# Tuning a nanobody's CDR3 against IbpA

The surface this nanobody covers is a patch of β-strands and neighbouring loops on IbpA, an HSP20 family molecular chaperone from Candidatus Competibacteraceae. Every structure and outcome here is a model prediction, so experiments might tell a different story.

Target sequence: MGKNMWVDAGGAGFGPANFAEGAIKPQVDIINADGALIVQVELPGVSEQDIRLSVHQGVLTVAGDKHPHNREEWKREYYVAERAFGAFRRSINLPAGLDEDNAEADFADGVLTVRFPRIGIETLPGKPIPIRPR

Starting nanobody: QVQLVESGGGSVQAGGSLRLSCAASGSTSGIEIMGWYRQAPGKQRELVAAIEGDGPLGYADFVKGRFTISRDNAKNTVYLQMNSLKPEDTAVYYCKAEKLLRSRVRLLREYWGQGTQVTVSS

Predicted complex (target, then binder):
């Protein structure tokens, strides 16, 4: 808990109680597709401008803050408050052979997609794409 | 690729001055932020100063007006003028560059120099 206000009011329960350290742990898929490595990161309810994205020596860092979108959130009385808010940070180790200078990122539907082209591979022969269980 | 080469480190008496330089070469188009970090033995690397464009972004609290960061965009070189040096300024000083890649979502590529030693004796 980064703040004890709810404990003082009778314990954990209602209100924006999920500002605690580590409350947001973005889920990640790493995908090999068509001469590229694709990293997908779930960031539901995060504004694109609040994402800080960088790559350094084979490490992709996804950091930022998830804020309530209503600036008057403090005026609200909650019956249930399960949404998590606050800072997030995820560092992802990348395999060798990626063209980090030409990486591209897009954000849509709460999913951040970062594409790393592979060095020296423009087209892969008809390689089967692994089927991933859900 | 971007390569960063630091220079200007050395030994100096307390109260003295040094000017660090960091020259960027290679694919330097898109470098938006450059800065200096330092690391003393047994301590974590910490920000000293950063600059974006022609203006300083900021200085660490321990600088207290003693250091000035500047940039020569024509040479892709950033400088750190260090005045009134104290023994506690002894550290390896690292240059960092942040290059903005062509991407819909803001994506930065970080580059680091190998560092230059600054030693301040009492």
């Amino acid at each position: 808990m980064g703040k004890n206000m709810w404990v003082d009011a009778g314990g954990a329960g209602f209100g924006p109680a999920n500002f605690a350290e580590g409350a947001i742990k973005p889920q990640v898929d790493i995908i090999n597709a068509d001469g590229a490595l694709i990293v997908q990161v779930e960031l539901p309810g995060v504004s694109e401008q609040d994402i800080r994205l960088s790559v350094h020596q084979g490490v992709l860092t996804v950091a930022g803050d998830k804020h309530p979108h209503n600036r008057e959130e403090w005026k609200r009385e909650y019956y249930v408050a399960e949404r998590a808010f606050g800072a997030f940070r995820r560092s992802i180790n990348l395999p060798a052979g990626l063209d980090e200078d030409n990486a591209e990122a897009d954000f849509a539907d709460g999913v951040l997609t970062v594409r790393f082209p592979r060095i020296g591979i423009e087209t892969l022969p008809g390689k089967p794409i692994p089927i991933r269980p859900r | 690729q971007v390569q960063l080469v630091e220079s200007g480190g050395g030994s100096v008496q307390a109260g003295g001055s040094l000017r660090l330089s960091c020259a960027a070469s290679g694919s330097t188009s898109g470098i938006e932020i450059m800065g200096w970090y330092r690391q003393a033995p047994g301590k974590q690397r910490e920000l000293v100063a950063a600059i974006e464009g022609d203006g300083p972004l900021g200085y660490a609290d321990f600088v207290k007006g003693r250091f000035t960061i500047s940039r020569d965009n024509a040479k892709n070189t950033v400088y750190l003028q260090m005045n009134s040096l104290k023994p506690e300024d002894t550290a390896v000083y690292y240059c960092k560059a942040e290059k903005l890649l062509r991407s819909r979502v803001r994506l930065l590529r970080e580059y680091w120099g190998q560092g230059t030693q600054v030693t301040v004796s009492s």

Numbering runs sequentially along each chain, with no antibody scheme. Swaps are always in the binder, and each is made on the current lead, initially the starting nanobody. Its CDR3 forms backbone hydrogen bonds with target L53, V55 and A105.

## 1. S103R and R109F

Problem: How would S103R with R109F change the interaction with the target?

Solution: They are predicted to weaken it greatly, and are dropped. Binder S103 hydrogen-bonds to the target's A105 backbone, while binder R109 forms salt bridges with target E100 and D101. The new design has no reliable pose. Losing the positive charge beside two acids is a plausible cause, but the swaps are not separated.

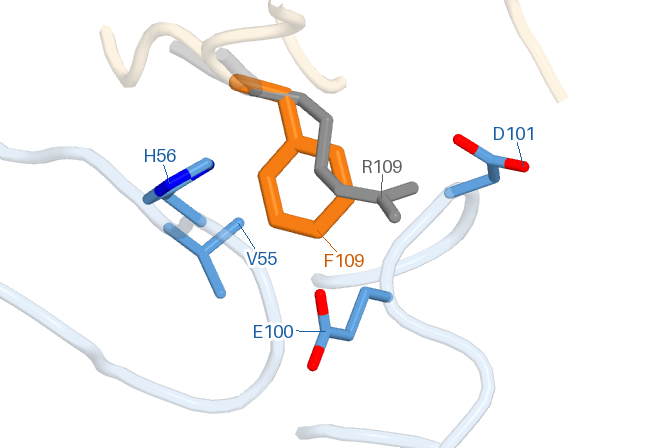
R109F is overlaid on the earlier pose near target V55, H56, E100 and D101, with the old side chain gray, the new orange and the target blue. In every panel, a dashed line is a polar contact in that particular model; the text follows the consensus of the predictions, so the two can differ.

## 2. R106Y

Problem: Is complex formation favoured or disfavoured by R106Y?

Solution: Strongly disfavoured, the model predicts, so the current lead stays. Binder R106 only grazes target L53, yet tyrosine leaves no dependable pose. So faint a contact does not explain the loss.

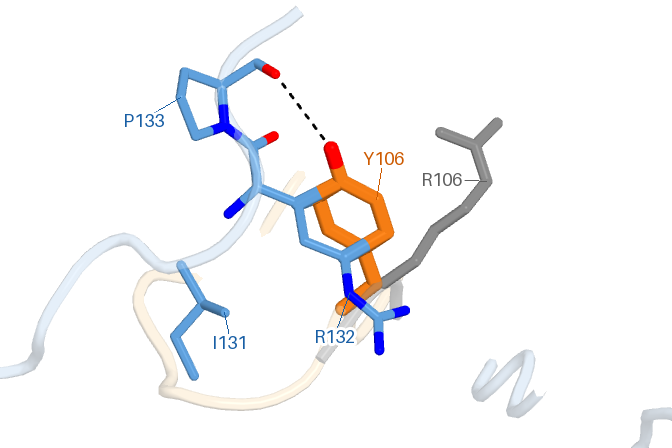
R106Y is shown with target I131, R132 and P133.

## 3. R102F

Problem: Good or bad for binding: R102F?

Solution: Neither, by prediction, and it is not kept. Arginine and phenylalanine both merely brush target A103 and E104, so the ring apparently finds little to cover.

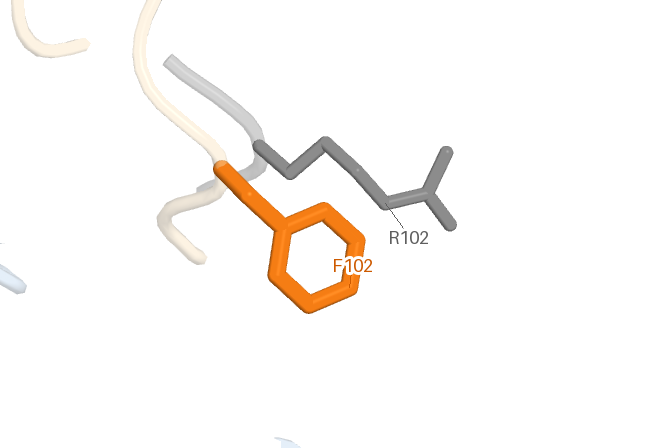
R102F is shown in the new pose, with no target residue near enough to draw.

## 4. L108K

Problem: How would L108K change the interaction?

Solution: It is expected to weaken it, so leucine stays. Both residues make backbone hydrogen bonds with target L53 and V55. Those bonds cannot explain the difference, though a charged side chain may suit this spot less than a nonpolar one.

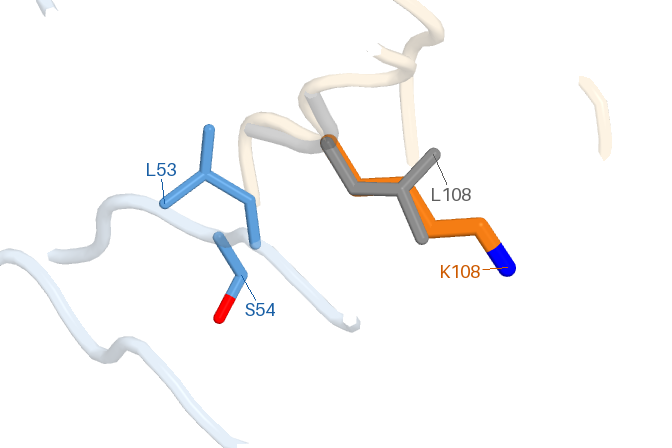
L108K is shown beside target L53 and S54.

## 5. L108E and E110Q

Problem: Do L108E and E110Q together favour or disfavour the complex?

Solution: They disfavour it in the model and are discarded. Binder E108 keeps the backbone bonds. Binder Q110 still pairs with target V55 and adds a backbone bond to H56, but no longer rests against S54. Either swap could be responsible, although neither charge has now helped at position 108.

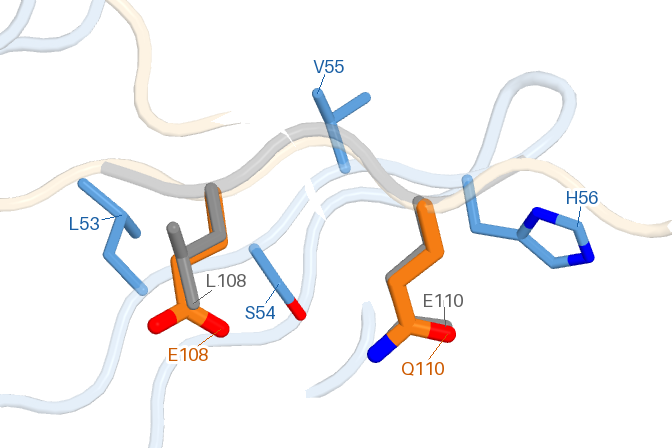
L108E and E110Q are shown in the new pose with target L53, S54, V55 and H56.

## 6. L107F and R109K

Problem: Good or bad for binding: L107F with R109K?

Solution: Good, as predicted, and this design becomes the current lead. Binder L107 lies against target L53, S54, A103 and E104. Phenylalanine also reaches V55, L60, A105, V114 and F116, while binder K109 preserves the salt bridges to target E100 and D101. Fuller occupation of a hydrophobic pocket is an attractive explanation, but neither swap is tested alone.

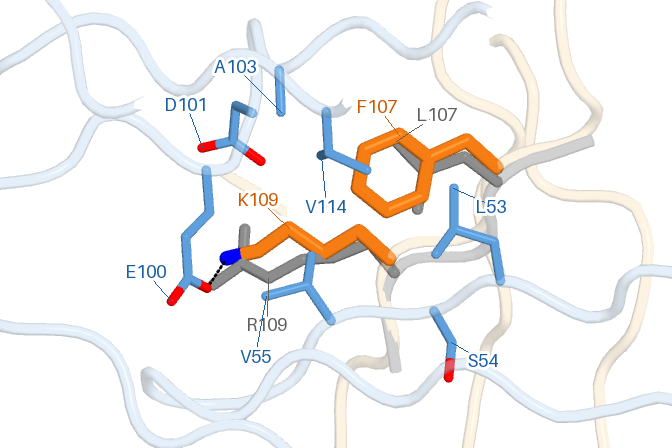
L107F and R109K are shown among target L53, S54, V55, E100, D101, A103 and V114.

## 7. L101S

Problem: What would L101S do to the interaction?

Solution: It would weaken it sharply, by prediction, and is rejected. Binder L101 leans on target D101, and with serine no trustworthy pose emerges. Leucine's bulk may support the contact or the loop's shape.

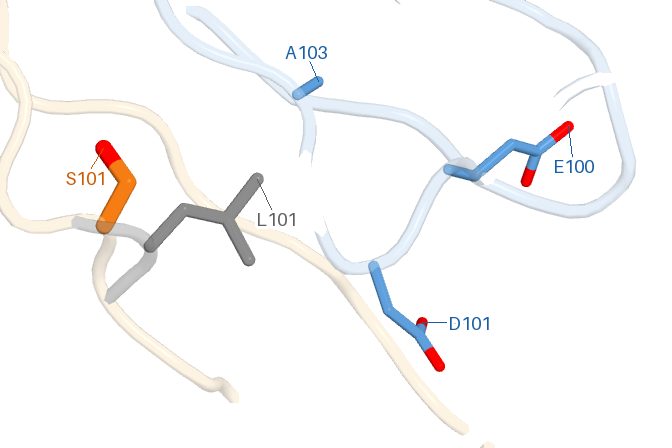
L101S is shown near target E100, D101 and A103.

## 8. R104T

Problem: Is complex formation favoured or disfavoured by R104T?

Solution: Neither, in the model, so arginine stays. Binder R104 rests on target D106, whereas threonine just skims E48 and A105. Binder V105 loses its hold on target A105 but reaches I51, and other neighbours shift too. The gains and losses may cancel.

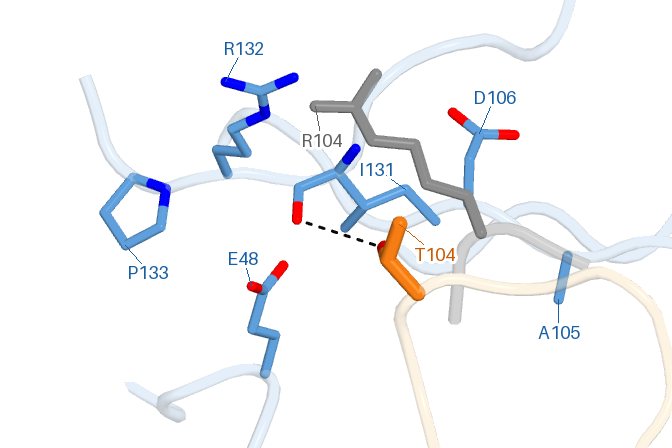
R104T is shown with target E48, A105, D106, I131, R132 and P133.

## 9. F107Y

Problem: Good or bad for binding: F107Y?

Solution: Very bad, the prediction says, so phenylalanine stays. The binder's ring sits among target L53, V55, L60, V114 and F116, and adding a hydroxyl leaves no credible pose. This greasy pocket probably lacks either room or a hydrogen-bond partner for it.

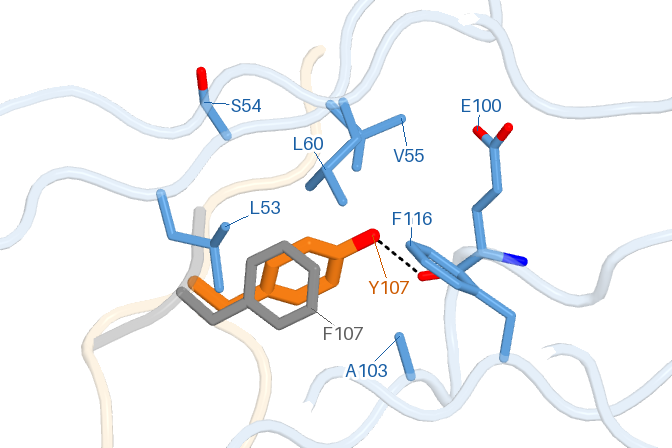
F107Y is shown with target L53, S54, V55, L60, E100, A103 and F116.

## 10. K109F and Y111I

Problem: How would K109F with Y111I change the interaction?

Solution: They are predicted to weaken it severely, and both are dropped. Binder K109 pairs with target E100 and D101, and binder Y111 hydrogen-bonds to that same D101. The replacements can do neither, and the pose becomes unreliable. The acidic loop seems to need polar partners, though the blame cannot be divided.

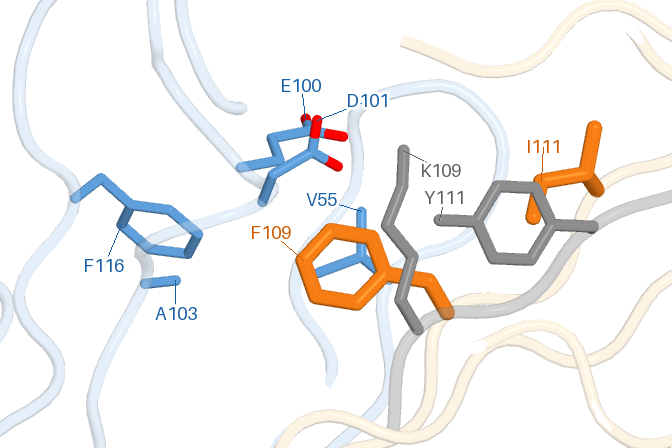
K109F and Y111I are shown near target V55, E100, D101, A103 and F116.

## 11. L108Y

Problem: Does L108Y favour or disfavour the complex?

Solution: It favours it in the model, giving a new current lead. Tyrosine keeps leucine's backbone bonds and adds contact with target R52, whose flat, charged group suits an aromatic partner. Binder E98 gains a salt bridge to R52, and binder E110 a hydrogen bond to target S54. Together these seem to outweigh the approach of binder K96 to the like-charged R52.

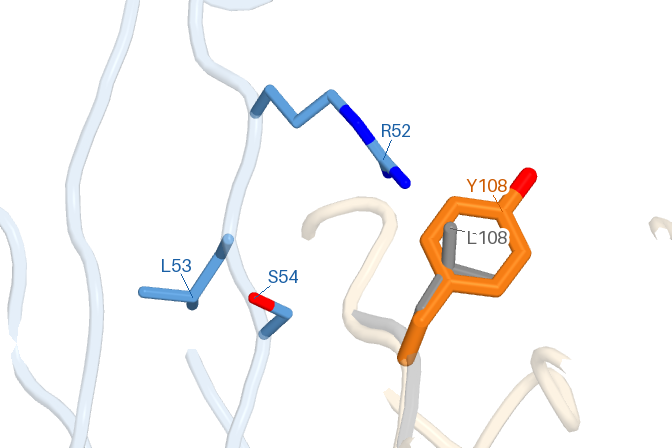
L108Y is shown beside target R52, L53 and S54.

## 12. R102Q

Problem: Good or bad for binding: R102Q?

Solution: Good, by prediction, and it joins the current lead. Where arginine hardly meets the target, glutamine nestles against A105 and hydrogen-bonds to its backbone. Binder S103 and V105 give up their bonds to that residue, but V105 reaches target I51 and L53, and binder R106 pairs with the L53 backbone. Binder K96 also no longer crowds target R52. The benefit may come from this whole resettling.

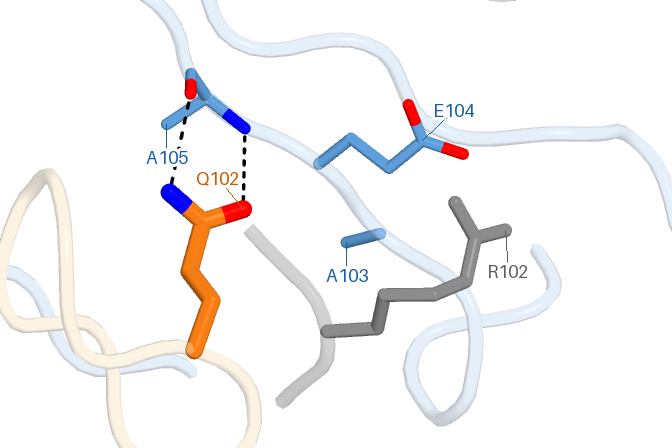
R102Q is shown with target A103, E104 and A105.

## 13. E110Y

Problem: How would E110Y change the interaction?

Solution: It is expected to weaken it greatly, so glutamate stays. Tyrosine keeps the backbone bonds to target V55 and H56 but loses the hydrogen bond to S54. Binder E98 also parts from target R52, and binder Q102 from target A105. Some earlier contacts return, apparently without making up the loss.

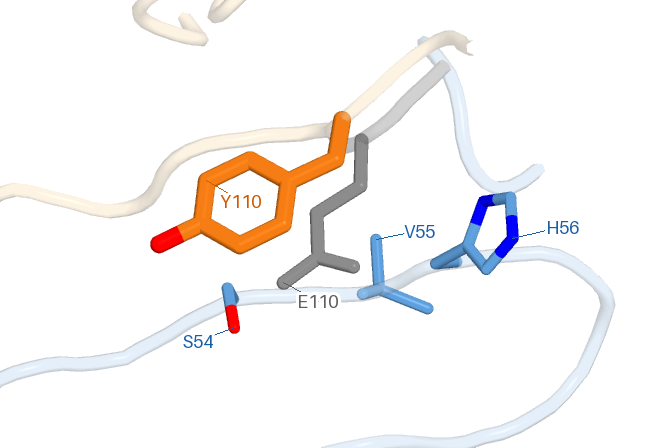
E110Y is shown beside target S54, V55 and H56.

## 14. D54G

Problem: Is complex formation favoured or disfavoured by D54G?

Solution: Neither; predicted binding is about the same, and the swap is not kept. This binder position lies in CDR2, where neither aspartate nor glycine makes lasting contact with the target.

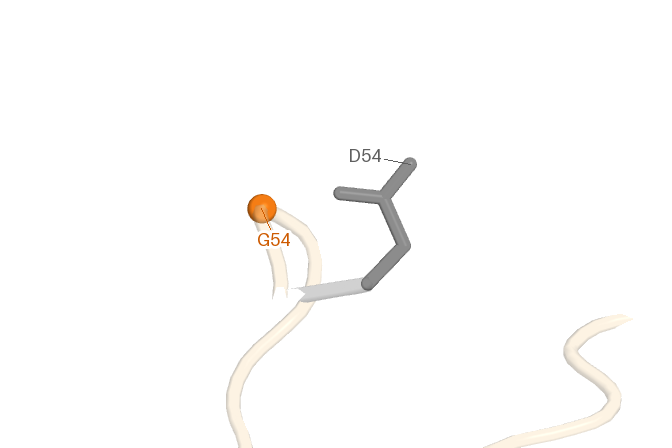
D54G is shown in the new pose, with no target residue near enough to draw.

## 15. Y108F

Problem: Good or bad for binding: Y108F?

Solution: Neither, in the model, so tyrosine stays. Both rings lie against target R52 and keep the backbone bonds to L53 and V55. The ring, more than the hydroxyl, appears to be what counts.

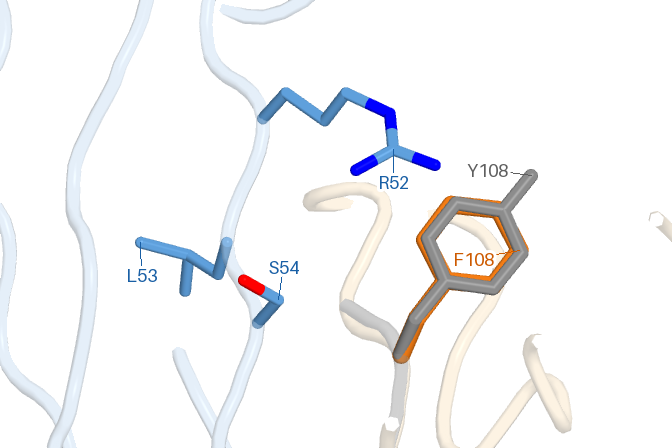
Y108F is shown beside target R52, L53 and S54.

## What this target wants

The best design carries R102Q, L107F, L108Y and R109K. It is predicted to bind far better than the start, with a confidently modelled interface.

Final nanobody: QVQLVESGGGSVQAGGSLRLSCAASGSTSGIEIMGWYRQAPGKQRELVAAIEGDGPLGYADFVKGRFTISRDNAKNTVYLQMNSLKPEDTAVYYCKAEKLLQSRVRFYKEYWGQGTQVTVSS

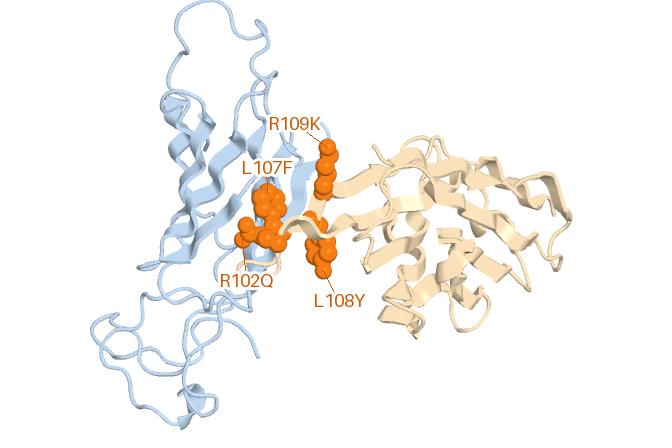
The final complex has the target in pale blue, the binder in pale orange and the changed side chains as orange spheres.

The predictions favour a CDR3 whose backbone pairs with the target's L53–H56 strand. Along it, they favour binder F107 in the hydrophobic pocket, an aromatic ring at binder 108 against target R52, and a positive residue at binder 109 facing target E100 and D101. Binder E110 and Q102 supply hydrogen bonds to target S54 and A105, while binder E98 pairs with target R52 and binder V105 adds nonpolar contact.

In the binder, they argue against a hydroxyl on the ring at 107, serine at 101, and tyrosine at 106 or 110. Charge at 108 and phenylalanine at 109 also look unwise, though some of that evidence comes from paired swaps. Binder positions 54 and 104 appear more forgiving.